How does a small protein grip a surface that mixes oily side chains with charges and exposed backbone? It must cover the nonpolar patches while replacing the hydrogen bonds that any buried polar group once made with water. Here that surface belongs to a BRCT domain-containing protein from the Parcubacteria group, and the binder is a 74-residue minibinder.

Target sequence: MHIKPTDISKYFNKLSIEDLQRIEDIGPTVAASIYNWFHDAQNVKLLEKLDRSGVKVEVPRSHLTGDHPRGGRFQGKSFVLTGELESVTRDEAKEKIRALGGDVSSSVSKNTDYVVVGKNPGSKYDKAMELGVKIIDEKEFLRTIKD

Starting binder: SPDENTVELEIDANSSASEIMTEVKKAVKKARKEGKKVEIIVPKSLSQEKFKLVLATYLIAVAIFGPVTIVFKN

A model of the two together, with the target as the first chain:
Amino acid sequence: MHIKPTDISKYFNKLSIEDLQRIEDIGPTVAASIYNWFHDAQNVKLLEKLDRSGVKVEVPRSHLTGDHPRGGRFQGKSFVLTGELESVTRDEAKEKIRALGGDVSSSVSKNTDYVVVGKNPGSKYDKAMELGVKIIDEKEFLRTIKD
Amino acid sequence: SPDENTVELEIDANSSASEIMTEVKKAVKKARKEGKKVEIIVPKSLSQEKFKLVLATYLIAVAIFGPVTIVFKN
Repeated sequence: MHIKPTDISKYFNKLSIEDLQRIEDIGPTVAASIYNWFHDAQNVKLLEKLDRSGVKVEVPRSHLTGDHPRGGRFQGKSFVLTGELESVTRDEAKEKIRALGGDVSSSVSKNTDYVVVGKNPGSKYDKAMELGVKIIDEKEFLRTIKD
Repeated sequence: SPDENTVELEIDANSSASEIMTEVKKAVKKARKEGKKVEIIVPKSLSQEKFKLVLATYLIAVAIFGPVTIVFKN
């Protein structure tokens, strides 16, 4: 998976100096230095130039971009998709789940962590209800992958 | 495999943030000075915060020392 230099900048631009200090062994002085770097217009322009030149940073699957540490927020989580999704295709949803460290299965089991329900769900919805598997709709799913 | 045209750095998952920033800057500086690429081996156990710090440090180092081709791998 590739990310752009400006994607990294967007991540850091949202962090306060206090947020940066939550990184282990980062103190106020270093946090301020990182903060100031990503808020300096000339540095932002450099990153935009790298983007326009087609520079992409290849990220290992184990560290795909997300808002969560330790291999992505869905690390070790199993998903099943059922029904039709309105905002993304099933393939797009699978790619996003896998990018966040999750696994996508074709059948529901007691070990399934989430069933994502679109419109006109089929027997997988019924199986999830029977097994007591957590069911989330598309809106909640999309909210979760953005957070 | 690293070849003669590559500076290789393996990140220790237990390294402090300060150590990571120092090592990444040093690798980029050396690669730029020698006209080489940088290969950074990122252990799967490295926290996402520390990995994002590696990315940030690379970009900061490029701004200081000039462009360097980089590849991240496990």

The structures are computed, so every effect on binding is a prediction rather than a measurement. Each step changes the binder and is compared with the current lead, the best design up to that point.

Verdict on A56G, in the binder's second helix?

Result: Predicted to be neutral, so the starting design remains the lead. Alanine rests against target F12 and F38, whereas glycine only grazes them and I8. Binder L55 picks up target V59, which may offset the missing methyl group.

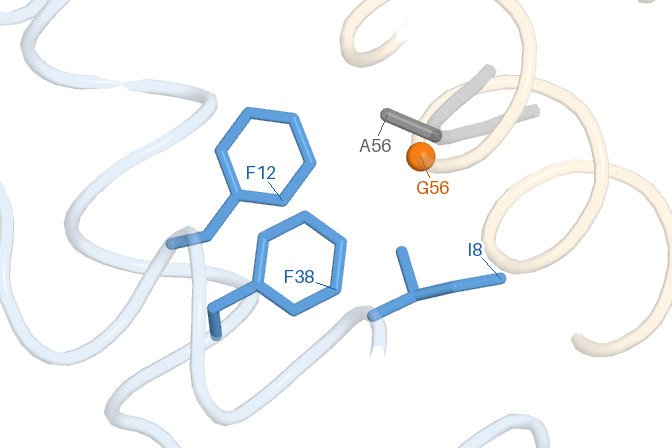
A56G beside target I8, F12 and F38, with the old side chain in gray, the new in orange and target residues in blue. Dashes in these pictures mark polar contacts in a single prediction; the text goes by what most predictions agree on, which may be fewer bonds.

So if I introduce I60M in that same helix, does predicted binding go down?

Result: No, it goes up, and M60 is kept. Both side chains lie against target W37, so the contacts alone do not explain the gain. Flexible methionine may fit the aromatic ring better than branched isoleucine.

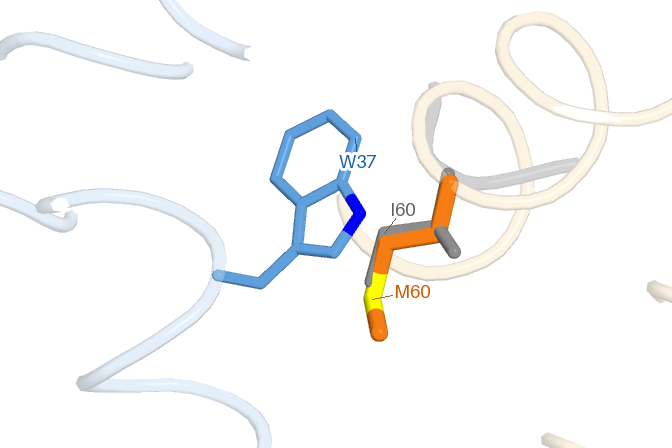
I60M beside target W37, with the old binder overlaid on the new pose.

Could you check whether A56G, now alongside M60, gives the target a stronger partner than the current lead?

Result: Yes, a stronger one in the model, and G56 stays. Glycine again barely reaches target I8, F12 and F38, but backbone hydrogen bonds appear from binder P43 to target H63 and from binder F72 to target E58. Its value seems to depend on its neighbors, perhaps by letting the binder settle differently.

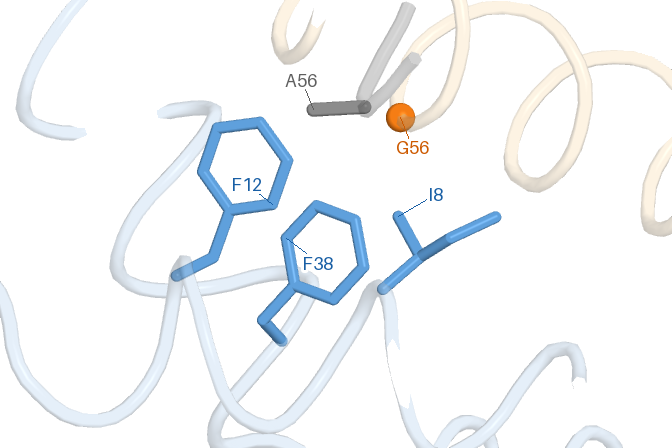
A56G with target I8, F12 and F38.

Is the Q48F/I70A variant worse at binding than the current lead?

Result: Yes, it is predicted to be worse and is dropped. In the second helix, Q48 touches target H63 and hydrogen-bonds to its backbone, while F48 leans on target Y11 instead. In the third strand, A70 gains backbone bonds to target K56 and E58, but binder F72 leaves target P60. Neither change can be blamed alone.

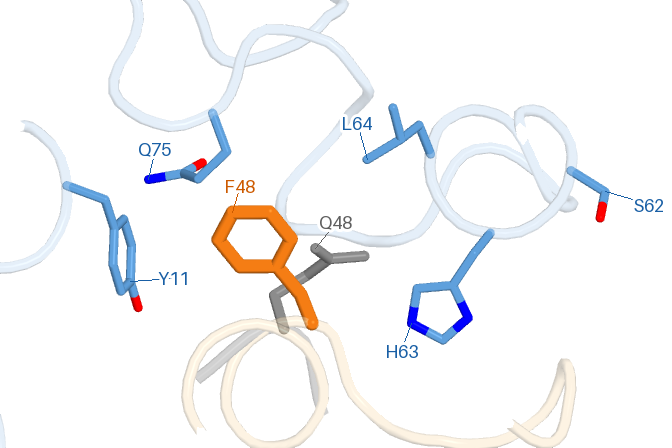
Q48F among target Y11, S62, H63, L64 and Q75.

Verdict on S18L/T69D?

Result: Beneficial in the prediction, and both are carried forward. In the first helix, serine hardly touches target D25, whereas leucine finds a nonpolar partner in target V30. Loop residue T69 has no steady contact, but D69 lies against target K56 and hydrogen-bonds to its backbone. Binder I70 also pairs with the target strand, and these gains apparently outweigh losses at binder M21 and L46.

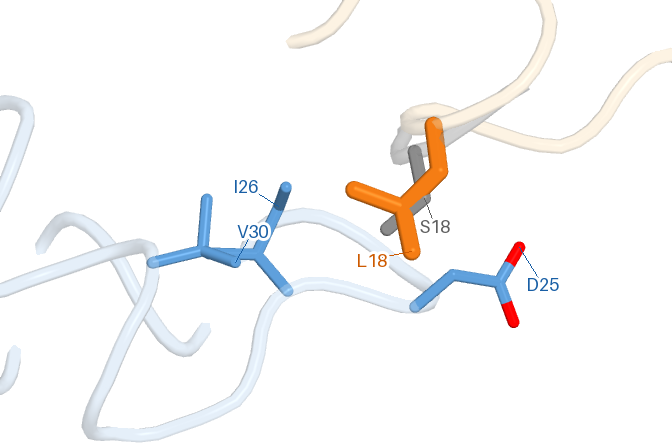
S18L near target D25, I26 and V30.

If I introduce E49D in the second helix, does binding go down?

Result: No, it is expected to hold steady, and the lead is unchanged. The shorter acid keeps the contact with target I23 and adds a hydrogen bond to target Y11. That bond may be worth little more than the bonds to water it replaces.

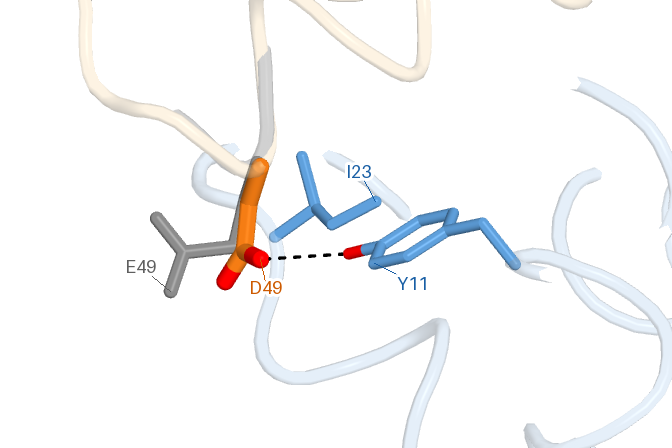
E49D with target Y11 and I23, the old binder overlaid on the new pose.

Does F72H, in the third strand, give the target a stronger partner?

Result: No, a far weaker one by prediction, so F72 stays. Phenylalanine covers target V59 and P60 while its backbone pairs with E58. Histidine only brushes target V57 and E58, and binder D69 loses target K56. The more polar ring probably suits this oily patch poorly, loosening the neighboring strand contacts.

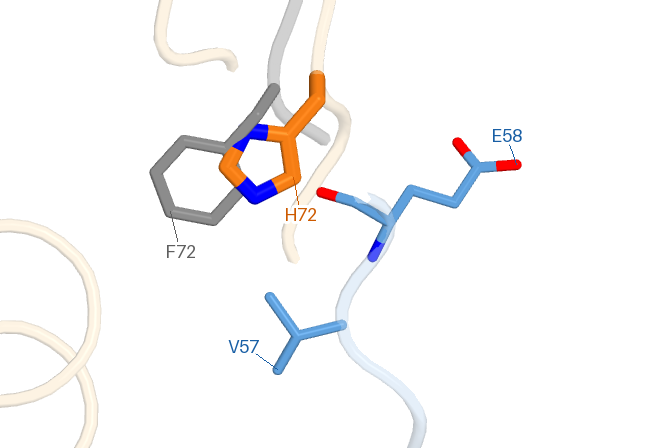
F72H near target V57 and E58, the old binder overlaid on the new pose.

Is L18I/L59Q worse at binding than the current lead?

Result: Yes, it is modeled as much worse and is set aside. I18 touches target V30 as leucine does. In the second helix, Q59 keeps leucine's neighbors, target P5, I8, F38 and L47, but places a polar amide among them. That burial is the likelier cost, though the changes are not separated.

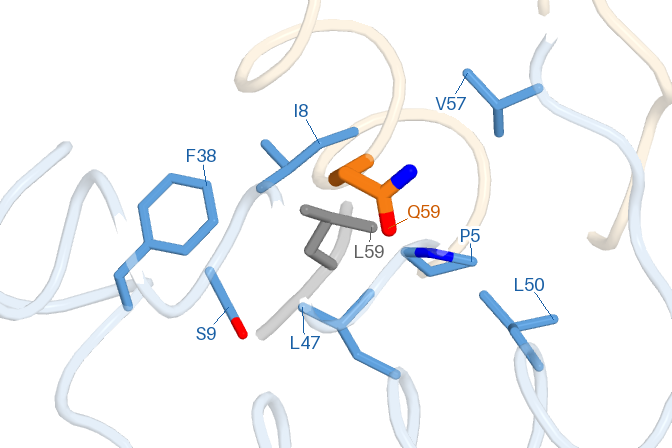
L59Q surrounded by target P5, I8, S9, F38, L47, L50 and V57.

Verdict on L59Y?

Result: Predicted to be detrimental, so the lead stands. Tyrosine keeps target P5, I8 and L47 but trades F38 for V57, and binder V42 loses target H63. The pocket may accommodate neither a bulky ring nor its hydroxyl comfortably.

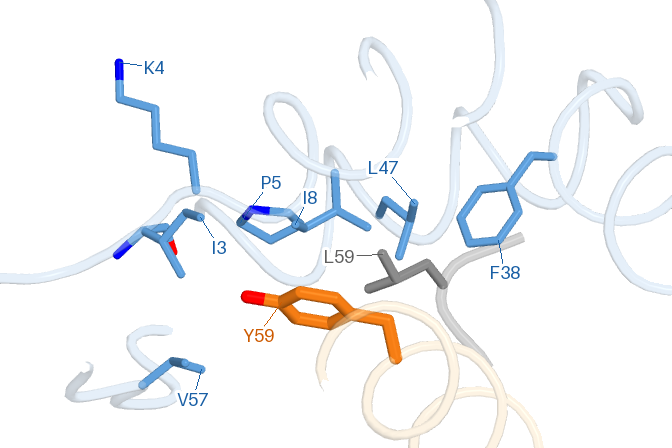
L59Y among target I3, K4, P5, I8, F38, L47 and V57.

So if I introduce K52M/V71T, does binding go down?

Result: No, computed binding goes up, and the pair joins the lead. In the second helix, M52 lies on target Y11 as lysine does, but without bringing a charge to the ring, which may help. Strand residue T71 keeps valine's contact with target E58. Binder M21 regains target V30 and binder S45 hydrogen-bonds to target D103, with the credit unresolved between the changes.

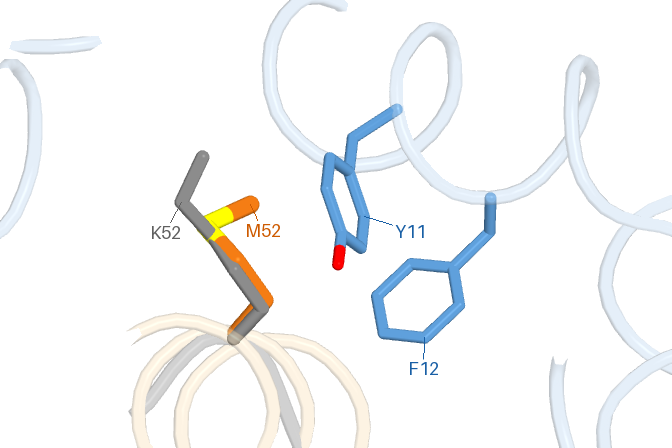
K52M beside target Y11 and F12, the old binder overlaid on the new pose.

Could you check whether S16I/K73L makes a stronger partner?

Result: No, the prediction is an equivalent one, and neither is kept. Loop position 16 touches target D25 either way, and strand position 73 stays at the fringe of target P60. Nonpolar side chains presumably gain little beside an acid or with so little to cover.

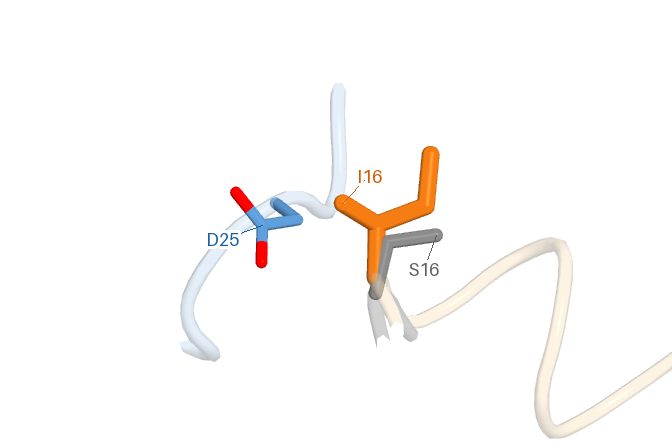
S16I next to target D25, the old binder overlaid on the new pose.

Is L59A/I70A worse at binding than the current lead?

Result: No, it is predicted to be better and takes over. A59 retains target I8 and F38 while giving up P5 and L47. A70 lets go of target V57 but keeps its backbone bonds to K56 and E58. Binder A17, M21 and F51 gain contacts while T71 and F72 lose some, suggesting that smaller side chains let the binder reseat. I70A also appears in an earlier losing pair, so its own contribution is uncertain.

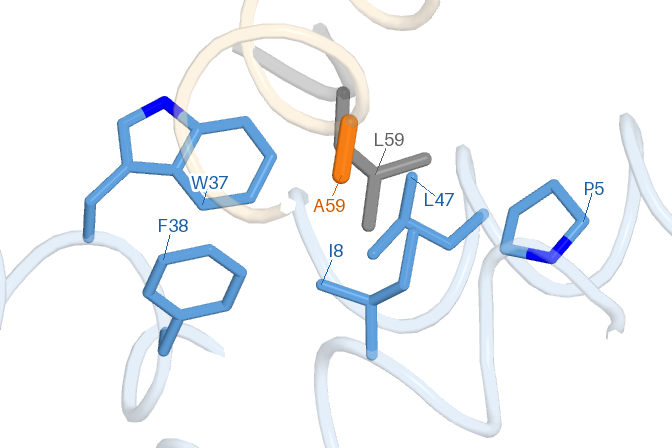
L59A with target P5, I8, W37, F38 and L47.

Verdict on E10L, in the first strand?

Result: Neutral in the model, so E10 remains. Glutamate forms salt bridges with target K94 and R98 but also sits near the like-charged D91. Leucine makes no steady contact, and binder D12 loses its bonds to target S105 and S106. Relief from repulsion may balance the lost attractions.

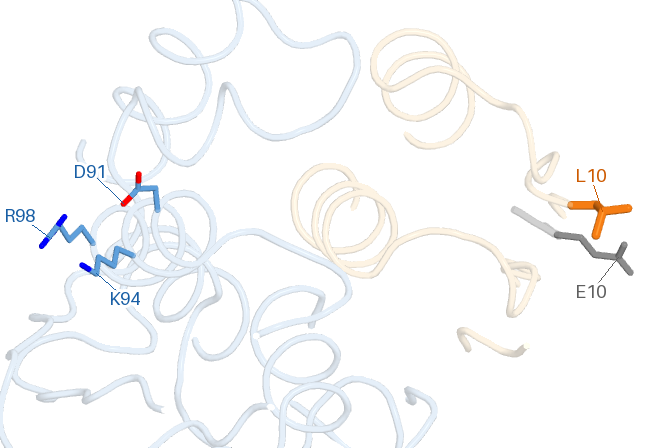
E10L near target D91, K94 and R98.

If I introduce V62H/A70L, does binding go down?

Result: Yes, predicted binding drops, and the pair is discarded. In the second helix, H62 still meets target L50, but brings a polar ring to a nonpolar partner. L70 keeps alanine's backbone bonds and adds no packing. Binder Q48 gains hydrogen bonds while binder E10 loses its salt bridges, and either change could be responsible.

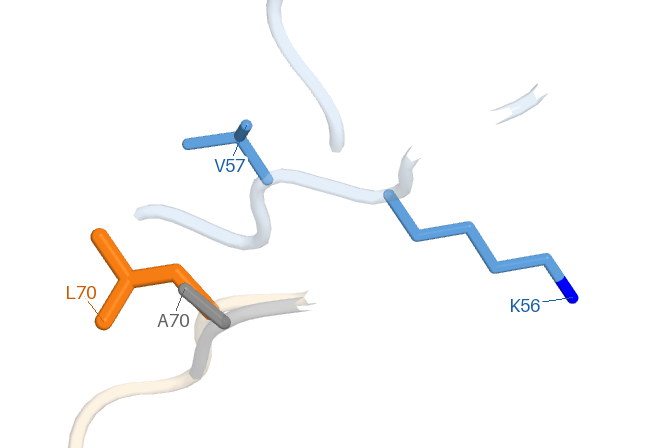
A70L beside target K56 and V57, the old binder overlaid on the new pose.

Does Y58H, in the second helix, give the target a stronger partner?

Result: No, a much weaker one is predicted, so Y58 stays. Tyrosine presses on target V57, whereas histidine barely reaches V55 and V57, and binder A59 loses target F38. The smaller, more polar ring probably leaves this patch poorly covered.

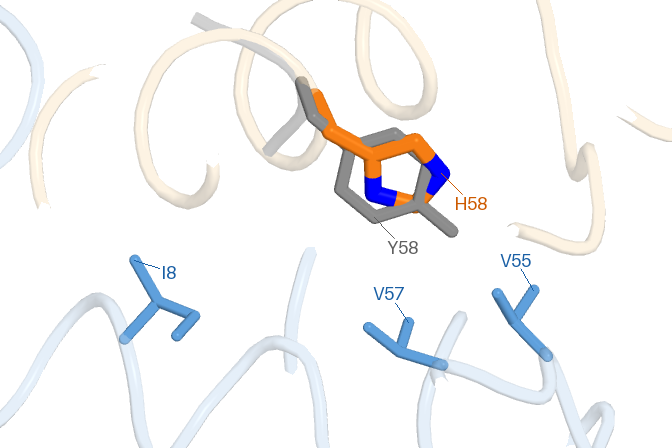
Y58H near target I8, V55 and V57.

Is M52E/M60A worse at binding than the current lead?

Result: Yes, it is computed to be worse, and both methionines remain. E52 still touches target Y11, adding a hydrogen bond to it and a salt bridge with target R70. A60 keeps target W37 but loses F38, and binder E10's salt bridges disappear. The new polar contacts may fail to repay these losses, though neither change is tested alone.

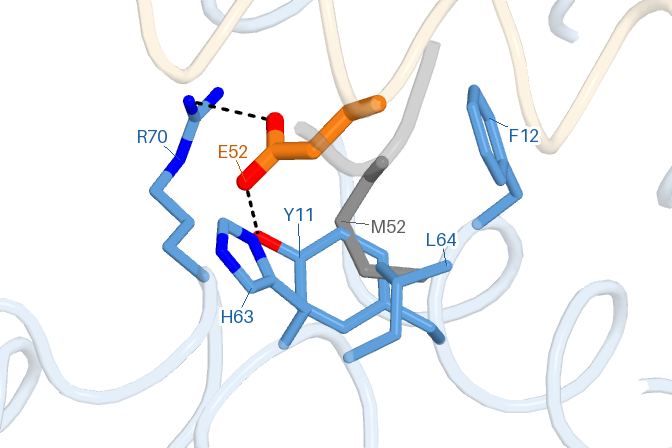
M52E with target Y11, F12, H63, L64 and R70.

Verdict on E10V?

Result: Predicted to be neutral, leaving the lead as it is. Like leucine, valine gives up the salt bridges to target K94 and R98, escapes D91, and costs binder D12 its hydrogen bonds. This polar cluster seems to contribute little overall.

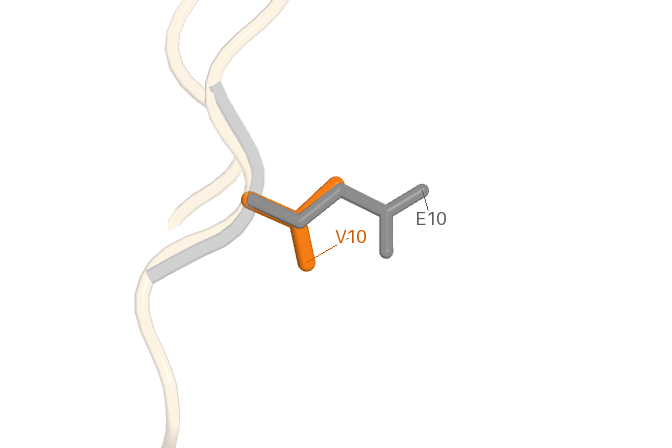
E10V with the old binder overlaid on the new pose and no target residue close enough to draw.

The best design carries S18L/K52M/A56G/L59A/I60M/T69D/I70A/V71T. Its modeled interface is confident, and it is predicted to bind far better than the start.

Final binder: SPDENTVELEIDANSSALEIMTEVKKAVKKARKEGKKVEIIVPKSLSQEKFMLVLGTYAMAVAIFGPVDATFKN

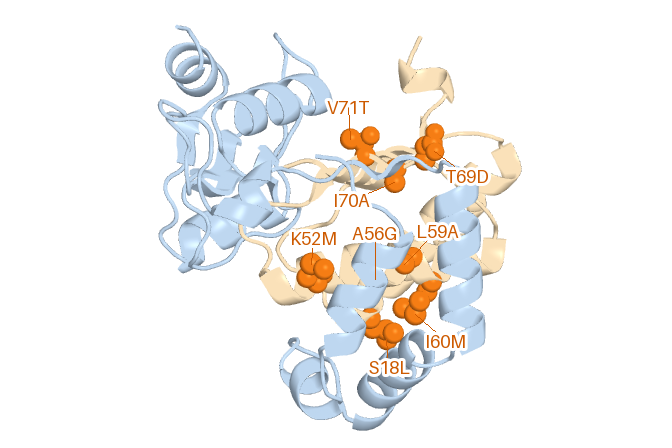
The final complex, with the target in pale blue, the binder in pale orange and side chains that differ from the start as orange spheres.

So what does this target want? The predictions favor a nonpolar face on the binder's second helix, with methionine at 60 against target W37 and F38 and, alongside it, glycine at 56. With less certainty, because they arrive in pairs, they favor methionine at 52 on target Y11, alanine at 59 by target I8 and F38, leucine at 18 and aspartate at 69 by target K56.

The clearest predicted needs are the large aromatic rings of binder Y58 and F72 over target V57 and V59, with the backbone at 70 and 72 paired to target K56 and E58. Histidine at 58 or 72 and tyrosine at 59 are best avoided, as probably is glutamine at 59. Nonpolar replacements at 10, 16 and 73 bring no predicted gain, and an added hydrogen bond or salt bridge does not by itself improve modeled binding.